# Side-chain swaps in an antibody Fv modelled against a Brucella Gp49 family protein

The target was a Gp49 family protein from Brucella, possibly a single domain of it.

Target sequence: MSKEYEAQVDRMIKDAGLTAPRVTPEHIDSLIVDKTFTVLPSGKVMVCEITLKNGFTVRGEASAVSKENFNEEIGRKVSFDKARAQIWPLEGYRLQNDLYIANLPE

Starting heavy and light chains, each numbered sequentially: VH: QVQLQESGPGLVQPSQSLSITCTVSGFSDNLGNIHWVRQSPGKGLEWLGVIFIGDSPNYNAAFISRLSISKDNSKSQVFFKMNSLQTNDTAIYFCVRLDPGYGAMGYWGQGTLVTVSA VL: DVLMTQTPLSLPVSLGDQASISCRSSQTLVDFGGETDLEWYLQKPGQSPKLLIYKVSNLASGVPDRFSGSGSGTDFTLKISRVEAADLGVYYCFQDHDLRLTFGGGTKLEIK

A model of the two together, with the target as the first chain:
């Protein structure tokens, strides 16, 4: 999911007055404390590892069909975006669990 | 070793804009999360905002209408801009890098004094 | 916003005394999983702030074990078991809860 698409959807939600709890792009970004990049031995694959606030990690990869088409700047962007995309379902589950716990009888 | 250095104008007139550049060095692969904090005699430390590794900013609600934070990763620079300054915006302004090991603001610049005076 | 109230505003001590600084939040700081991003910073005269404690009670590297942090929910405490000259300065608590980051007002630790 691109940053431009995320921003567009966020504006649509706010314009419609939807205020129920949700995971936002700003919240996802607030969880990221570090990122690192590794080019695998083939020279065709870049892996991004994102480290989150709680020490958990997510990963994403970018690859080219041939070594000659591999570009580090593109690889960094694509691998980061794929890693970041893995955070969304984790935080969706966490928010659902928080809401469930908040509504349990005392 | 990570180092941060703020570069600002020193003196600004009321109603004008403030621009400060933070240069980050001694890094590994990324600038990290960069926070902005100011210090004034009347209020101590105030958190102003952050620009995240993911390139999105988050601002203190009291400043959101007049503050923007952006960056240029290729130059290892973060840009702080605040509009419509008043005399009570006189402060020392810091840029601060998150220390990923602690998840806390571990690397502070020396700060730059900004005086707002007619 | 989350209001962070520090007490006292000024704490005069003799070297070797125990010192205790309180930080109270206007709402609970406990997140999912029970973690709390409550930090303590020391600013010595003429210097930038320095991290002492993160996540309530964990000492940053190089911080002497005479410093300790405690608390939960809304009430947090920094203690110094035996104050040294190097400990003098202004102490700030800081919190990060729901993307709303705030400092306390500060506590000046100074010689009687």
């Amino acid at each position: 999911m691109s940053k431009e698409y995320e921003a567009q959807v966020d504006r649509m939600i706010k314009d419609a007055g939807l205020t129920a709890p949700r995971v936002t792009p700003e919240h996802i970004d607030s969880l990221i404390v570090d990122k690192t990049f590794t080019v695998l031995p083939s020279g065709k694959v870049m892996v991004c590892e994102i480290t989150l606030k709680n020490g958990f990690t997510v990963r994403g990869e970018a690859s080219a069909v041939s070594k000659e088409n591999f570009n580090e700047e593109i690889g960094r962007k694509v691998s980061f975006d794929k890693a970041r995309a893995q955070i969304w379902p984790l935080e969706g589950y966490r928010l659902q669990n928080d809401l469930y716990i908040a509504n349990l009888p005392e | 070793q990570v180092q941060l250095q703020e570069s600002g104008p020193g003196l600004v007139q009321p109603s004008q804009s403030l621009s400060i550049t933070c240069t980050v060095s001694g890094f590994s692969d990324n600038l990290g999360n960069i926070h902005w904090v100011r210090q004034s005699p009347g209020k101590g430390l105030e958190w102003l905002g952050v620009i995240f590794i993911g390139d999105s900013p988050n601002y203190n609600a009291a400043f959101i209408s007049r503050l923007s934070i952006s960056k240029d990763n290729s130059k290892s620079q973060v840009f702080f801009k605040m509009n419509s300054l008043q005399t009570n915006d006189t402060a020392i302004y810091f840029c601060v890098r998150l220390d990923p090991g602690y998840g806390a603001m571990g690397y502070w610049g020396q700060g730059t004094l900004v005086t707002v005076s007619a | 916003d989350v209001l962070m109230t520090q007490t006292p505003l000024s704490l005069p001590v003799s070297l070797g005394d125990q010192a205790s600084i309180s930080c109270r939040s206007s709402q609970t700081l406990v997140d999912f999983g029970g973690e709390t991003d409550l930090e303590w910073y020391l600013q010595k005269p003429g210097q930038s702030p320095k991290l002492l404690i993160y996540k309530v009670s964990n000492l940053a590297s190089g911080v002497p074990d005479r410093f300790s942090g405690s608390g939960s929910g809304t009430d947090f405490t920094l203690k110094i078991s035996r104050v040294e000259a190097a400990d003098l300065g202004v102490y700030y608590c800081f919190q990060d809860h729901d993307l709303r980051l705030t400092f306390g007002g500060g506590t000046k630790l100074e010689i009687k």

All structures and outcomes described here were computed, and none reflects a measured affinity.

## 1. Heavy F52V

Heavy F52, in CDR-H2, lay against D29 and S30 of a target helix. With valine in its place, the variant came out far behind the starting design in the prediction. No reliable binding mode emerged. The broad ring probably covered a stretch of helix that a short, branched side chain could not reach.

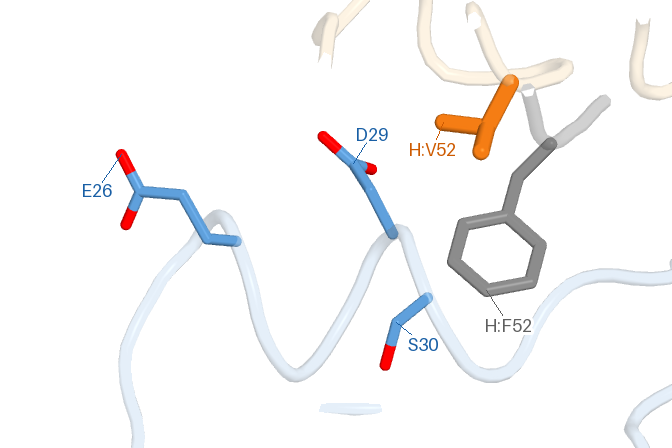
Heavy F52V beside target E26, D29 and S30, with the old side chain gray, the new one orange and target residues blue. The close-ups each come from a single predicted structure, whose polar contacts are dashed; only those that persist from model to model count as bonds in the text.

## 2. Light L99V

In CDR-L3, light L99 rested on target E26 and S30, part of the same helix. Shortening it to valine left the design behind in the prediction. Valine still touched both residues, so the contacts alone did not explain the loss, although leucine may have fitted more snugly.

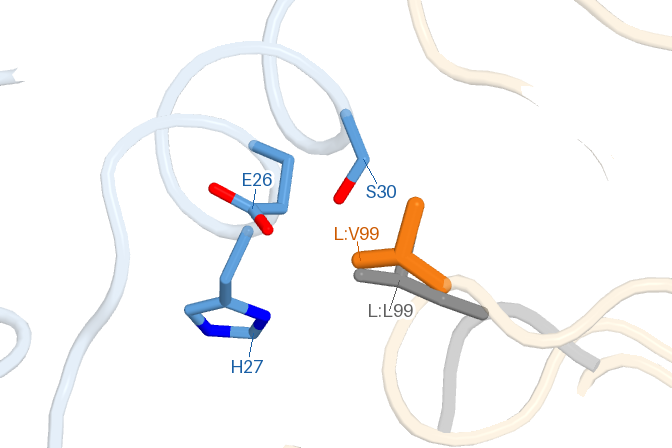
Light L99V near target E26, H27 and S30.

## 3. Light F32R

The ring of light F32, in CDR-L1, contacted target R94, D98 and I101. The arginine variant came out ahead in the prediction and became the reference, the design on which later swaps were made and judged. Arginine packed against D98 and formed a salt bridge with it, while heavy S56 gained hydrogen bonds to target K3 and D29. Pairing with the exposed carboxylate plausibly outweighed the lost ring contacts.

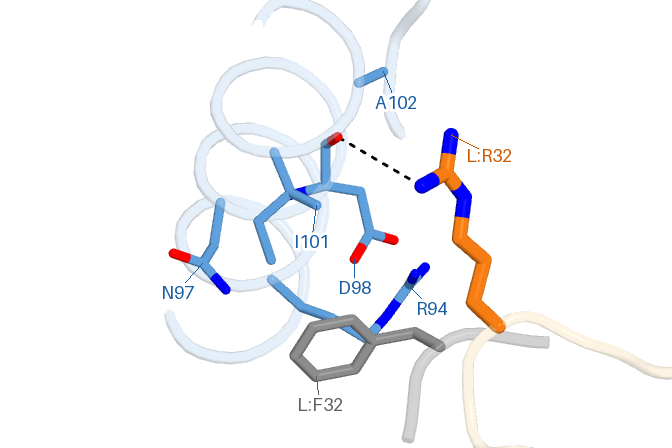
Light F32R with target R94, N97, D98, I101 and A102.

## 4. Heavy N30D, light R32F and light G33L

Heavy N30, in CDR-H1, hydrogen-bonded to target D34 and the backbone of K35. Light R32 paired with target D98, and light G33 had no lasting contact. Together, the swaps put the variant behind the reference.

Heavy D30 gained a salt bridge to K35 but sat close to the like-charged D34. Light L33 reached target R94, whereas F32 gave up the D98 bridge. Repulsion and lost charge pairing were both possible causes.

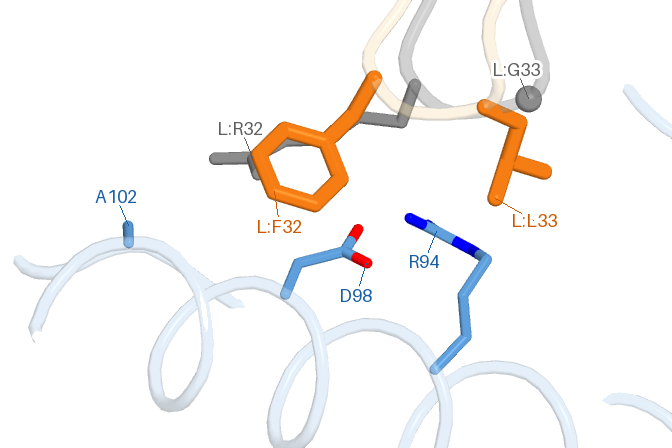
Light R32F and G33L near target R94, D98 and A102.

## 5. Heavy D29S, N33D and S56D

Heavy D29 touched target T36 and F37, heavy N33 bonded to the backbone of target I32, and heavy S56 bonded to target K3 and D29. The prediction placed this triple swap far behind, without a dependable docked structure. Aspartate at 56 would have faced the acidic target E26 and D29, and at 33 it would have lacked asparagine's hydrogen-bond donor, but neither effect was isolated.

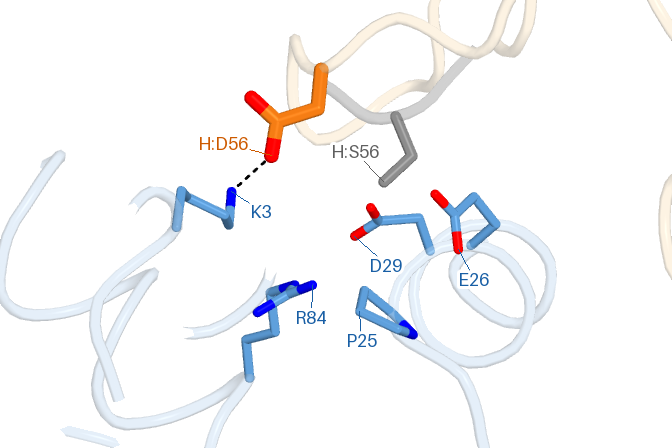
Heavy S56D among target K3, P25, E26, D29 and R84.

## 6. Light V30L, R32Y and T36I

Of these CDR-L1 residues, only R32 consistently met the target, through D98. The combination came out behind in the prediction. Tyrosine lay against target D98 and A102 but could not form a salt bridge, and L30 and I36 found no stable partner. The missing charge was a likely cost, though changes within the loop could have contributed.

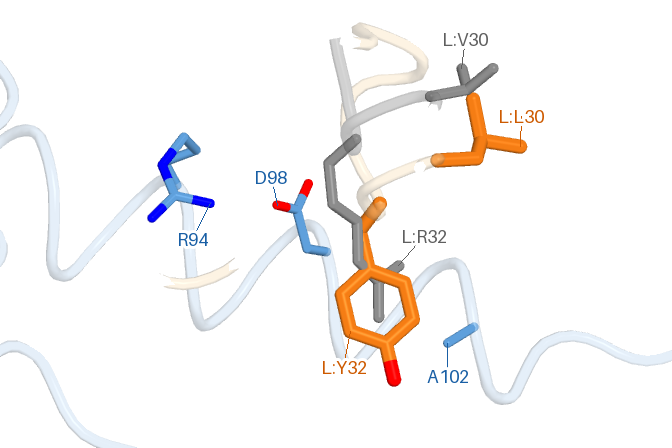
Light R32Y and V30L near target R94, D98 and A102.

## 7. Heavy D55Y, S56R and L98V

Heavy D55 grazed target K3 and D29, heavy S56 hydrogen-bonded to both, and heavy L98, in CDR-H3, rested on target V33. This variant fell far behind the reference, and the complex could not be modelled with confidence. Two bulky residues may have crowded CDR-H2, or the shorter valine may have lost hold of V33.

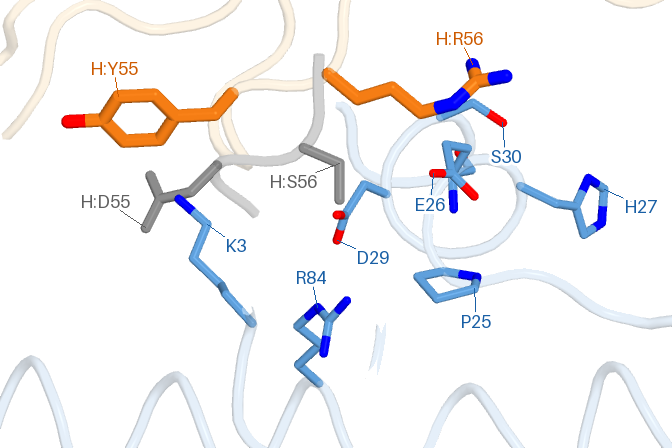
Heavy S56R and D55Y beside target K3, E26, D29, S30 and R84.

## 8. Heavy G103V

Heavy G103, in CDR-H3, made no persistent contact with the target. Valine there moved the design ahead in the prediction, and this variant became the reference. The new side chain packed against target V33, on a strand, and K53, in a loop. It apparently filled vacant space, adding nonpolar contact where heavy L98 and P100 already met V33.

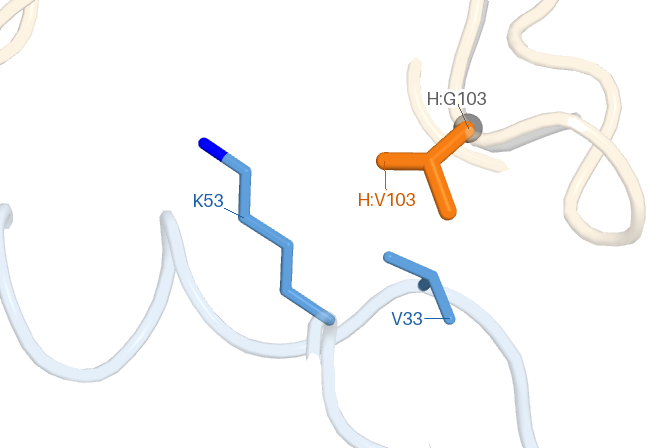
Heavy G103V with target V33 and K53.

## 9. Light V30L

Light V30, which had no regular target partner, was now changed to leucine alone. The variant came out level with the reference and was not kept. Leucine also stayed clear of the target, suggesting that the deficit of variant 6 arose from its other swaps.

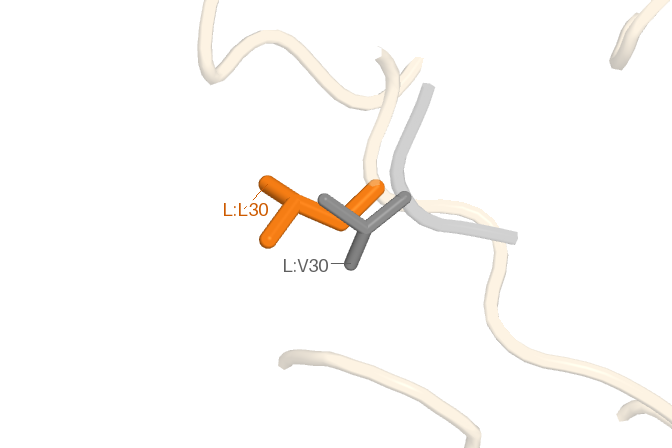
Light V30L, with no target residue near enough to be drawn.

## 10. Heavy F52Y, heavy V103L and light H97Y

Heavy F52 covered target D29 and S30, heavy V103 met target V33 and K53, and light H97 had no sustained contact. The prediction showed little difference, so the reference stood. Heavy Y52 and L103 kept the same partners, and light Y97 acquired none. Although heavy P100 lost V33 and heavy D29 lost target T36, preserving a ring at 52 and an aliphatic group at 103 seemed to be tolerated.

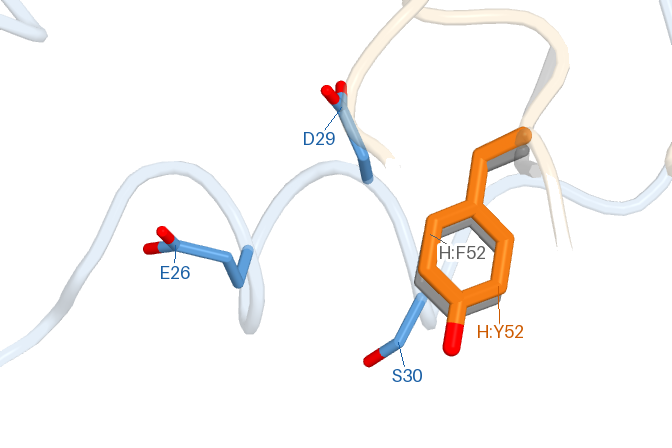
Heavy F52Y next to target E26, D29 and S30.

## 11. Heavy S56R, heavy P100L and light R32G

All three original residues engaged the target: heavy S56 at K3, E26 and D29, heavy P100 at V33 and D34, and light R32 at D98. Replacing them left the variant far behind in the prediction.

The binder shifted on the target. Heavy R56 bonded to the K3 backbone but approached the positively charged target R84, while heavy L100 and light G32 held no steady contact. New backbone bonds to target K35 and K53 evidently did not compensate, and no single swap could be blamed.

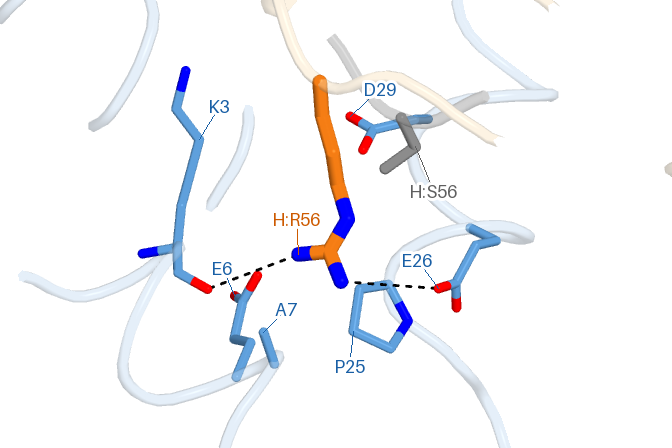
Heavy S56R among target K3, E6, A7, P25, E26 and D29.

## 12. Heavy S56T

The hydroxyl of heavy S56 bonded to target K3 and D29, and the residue also touched E26. Threonine came out about even, leaving serine in the reference. It retained these interactions, although the bond from the binder's backbone to D29 disappeared. A small side chain bearing a hydroxyl appeared to be sufficient here.

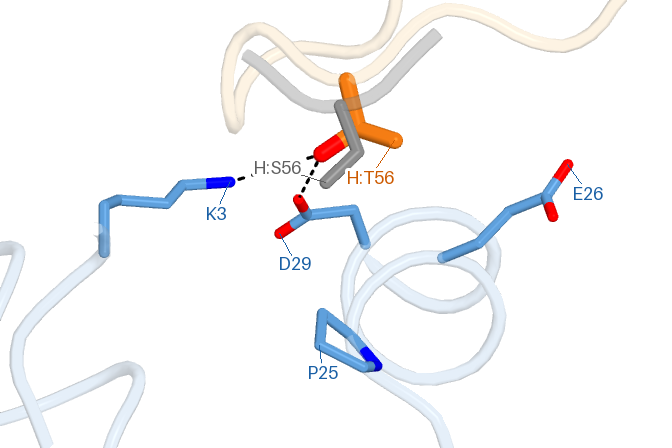
Heavy S56T with target K3, P25, E26 and D29.

## 13. Heavy N33D, L98F and V103Y

Heavy N33 bonded to the target I32 backbone, while heavy L98 and V103 both met target V33, with V103 also reaching K53. In the prediction, this set finished far behind.

Heavy D33 only brushed I32, F98 lost steady contact, and Y103 bonded to the K53 backbone in place of packing on V33. Heavy D29 and N30 also loosened their hold on target K35 to F37. The rings may have been too large for the site, but the lost asparagine bond could equally have mattered.

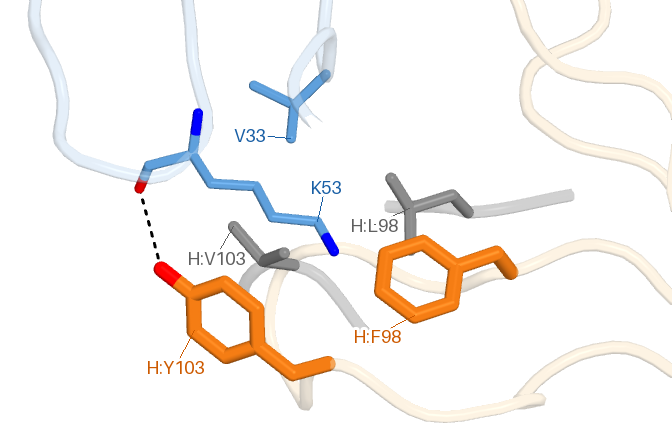
Heavy V103Y and L98F near target V33 and K53.

## 14. Heavy I53L

Heavy I53, in CDR-H2, nestled against target I32, V33, D34, K35 and F80. Its isomer leucine came out behind the reference. Contact with V33 and F80 vanished, and heavy D29 left target T36 and F37. Because the two side chains are equal in size and similarly hydrophobic, the position of the branch probably determined the fit.

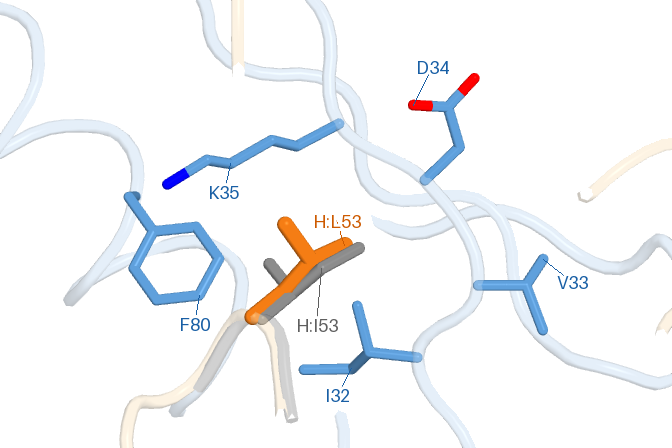
Heavy I53L against target I32, V33, D34, K35 and F80.

## 15. Heavy G54V

Heavy G54 hydrogen-bonded to target K3 through its backbone. Introducing valine sent the design far behind in the prediction. The backbone bond survived and valine touched target D29 and F80, but heavy S56 lost K3 and E26. A side chain here may have displaced the loop or strained a turn that suited glycine.

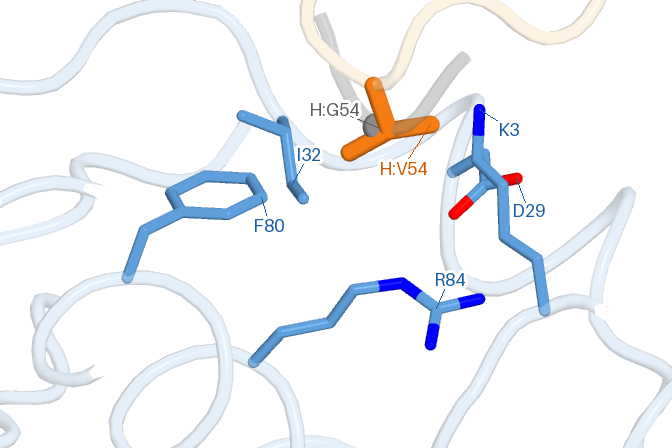
Heavy G54V among target K3, D29, I32, F80 and R84.

## 16. Heavy N30H, heavy P57K and light D37Y

Heavy N30 bonded to target D34 and the K35 backbone, heavy P57 skimmed target E26, and light D37 formed a salt bridge with target K53. The variant came out ahead in the prediction, and all three swaps passed into the reference.

Histidine preserved asparagine's hydrogen bonds and added packing on D34, while heavy K57 remained marginal. Light Y37 lay against K53, which lost its bridges to both light D37 and D96, and heavy S56 lost its bond to K3. Added packing may have outweighed these losses, but the gain belonged to the set as a whole.

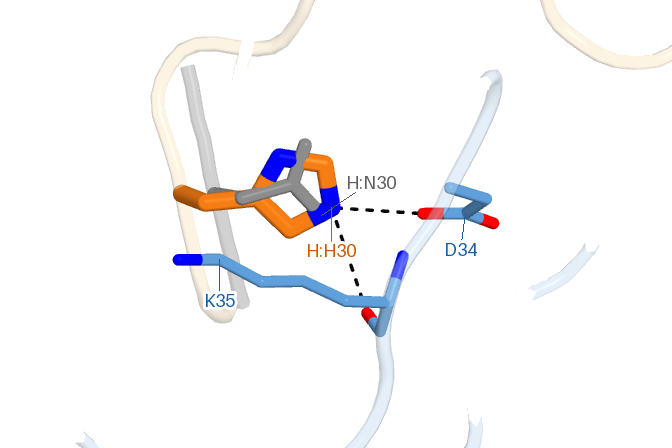
Heavy N30H beside target D34 and K35.

## 17. Heavy G54R

Heavy G54, still bonded through its backbone to target K3, was next replaced by arginine. The result lay behind the reference in the prediction. Arginine formed salt bridges with target E6 and D29 and touched F80, but it pressed against the like-charged R84. Heavy S56 lost its backbone bond to D29, and heavy V103 left V33. As with valine, new contacts seemed to come at the expense of the surrounding fit.

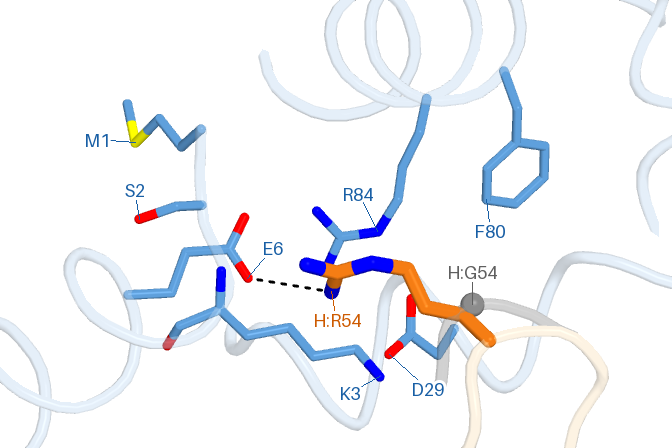
Heavy G54R among target K3, E6, D29, F80 and R84.

## 18. Heavy H30S, light R32L and light Y37D

Heavy H30 engaged target D34 and K35, light R32 paired with target D98, and light Y37 rested on target K53. This variant came out roughly level and was not adopted.

Serine kept only the packing on K35, and leucine scarcely reached target L95 and D98. However, light D37 restored its K53 bridge, and heavy D29 gained contact with target T36 and a bond to the F37 backbone. These gains may have offset the losses, so neither H30 nor R32 appeared indispensable.

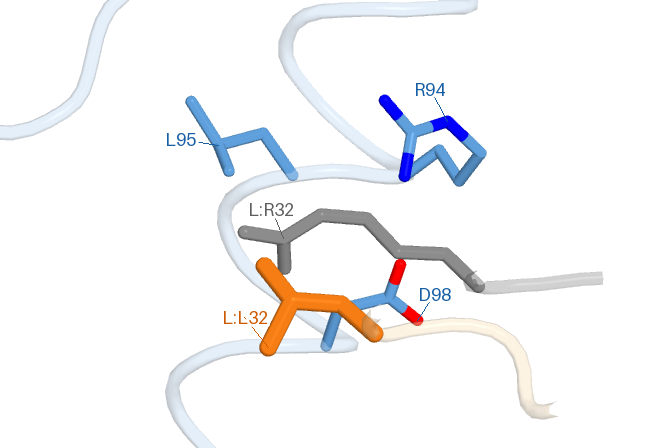
Light R32L near target R94, L95 and D98.

## The final design and what the target favored

Variant 16 was the best overall, carrying heavy N30H, P57K and G103V with light F32R and D37Y. It came out far ahead of the starting design in the prediction, with a confidently modelled interface.

Final sequences: VH: QVQLQESGPGLVQPSQSLSITCTVSGFSDHLGNIHWVRQSPGKGLEWLGVIFIGDSKNYNAAFISRLSISKDNSKSQVFFKMNSLQTNDTAIYFCVRLDPGYVAMGYWGQGTLVTVSA VL: DVLMTQTPLSLPVSLGDQASISCRSSQTLVDRGGETYLEWYLQKPGQSPKLLIYKVSNLASGVPDRFSGSGSGTDFTLKISRVEAADLGVYYCFQDHDLRLTFGGGTKLEIK

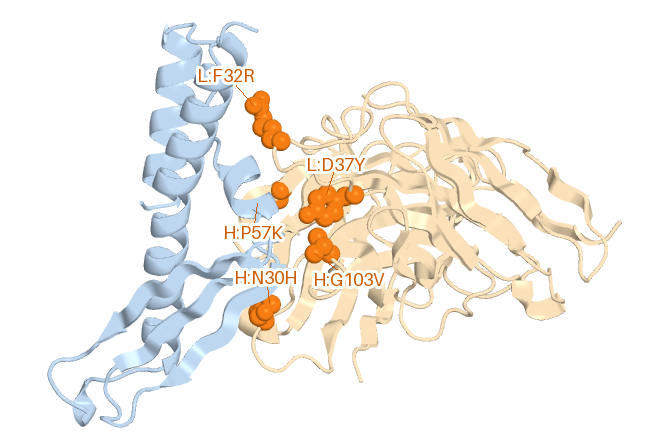
The final complex, with the target pale blue, the binder pale orange and side chains that differ from the start as orange spheres.

The predictions favored a closely fitted CDR-H2: an aromatic ring at heavy 52 over target D29 and S30, isoleucine at 53 reaching V33 and F80, glycine at 54, and serine or threonine at 56 bonding to D29. Around target V33, they favored compact nonpolar residues, namely heavy L98, P100 and valine or perhaps leucine at 103. Heavy N33 supplied a bond to the target I32 backbone, although it was never changed alone.

Toward the edges, leucine was preferred to valine at light 99, against target E26, and arginine to phenylalanine at light 32, opposite D98. Heavy 30 accommodated neutral polar residues beside target D34 and K35, and target K53 accepted either aspartate or tyrosine at light 37.

The predictions argued against shrinking heavy 52, rebranching 53 or adding bulk at 54. Less certainly, since the evidence came largely from combined swaps, they disfavored rings at heavy 98 and 103, acids at heavy 30, 33 and 56, and arginine near target R84.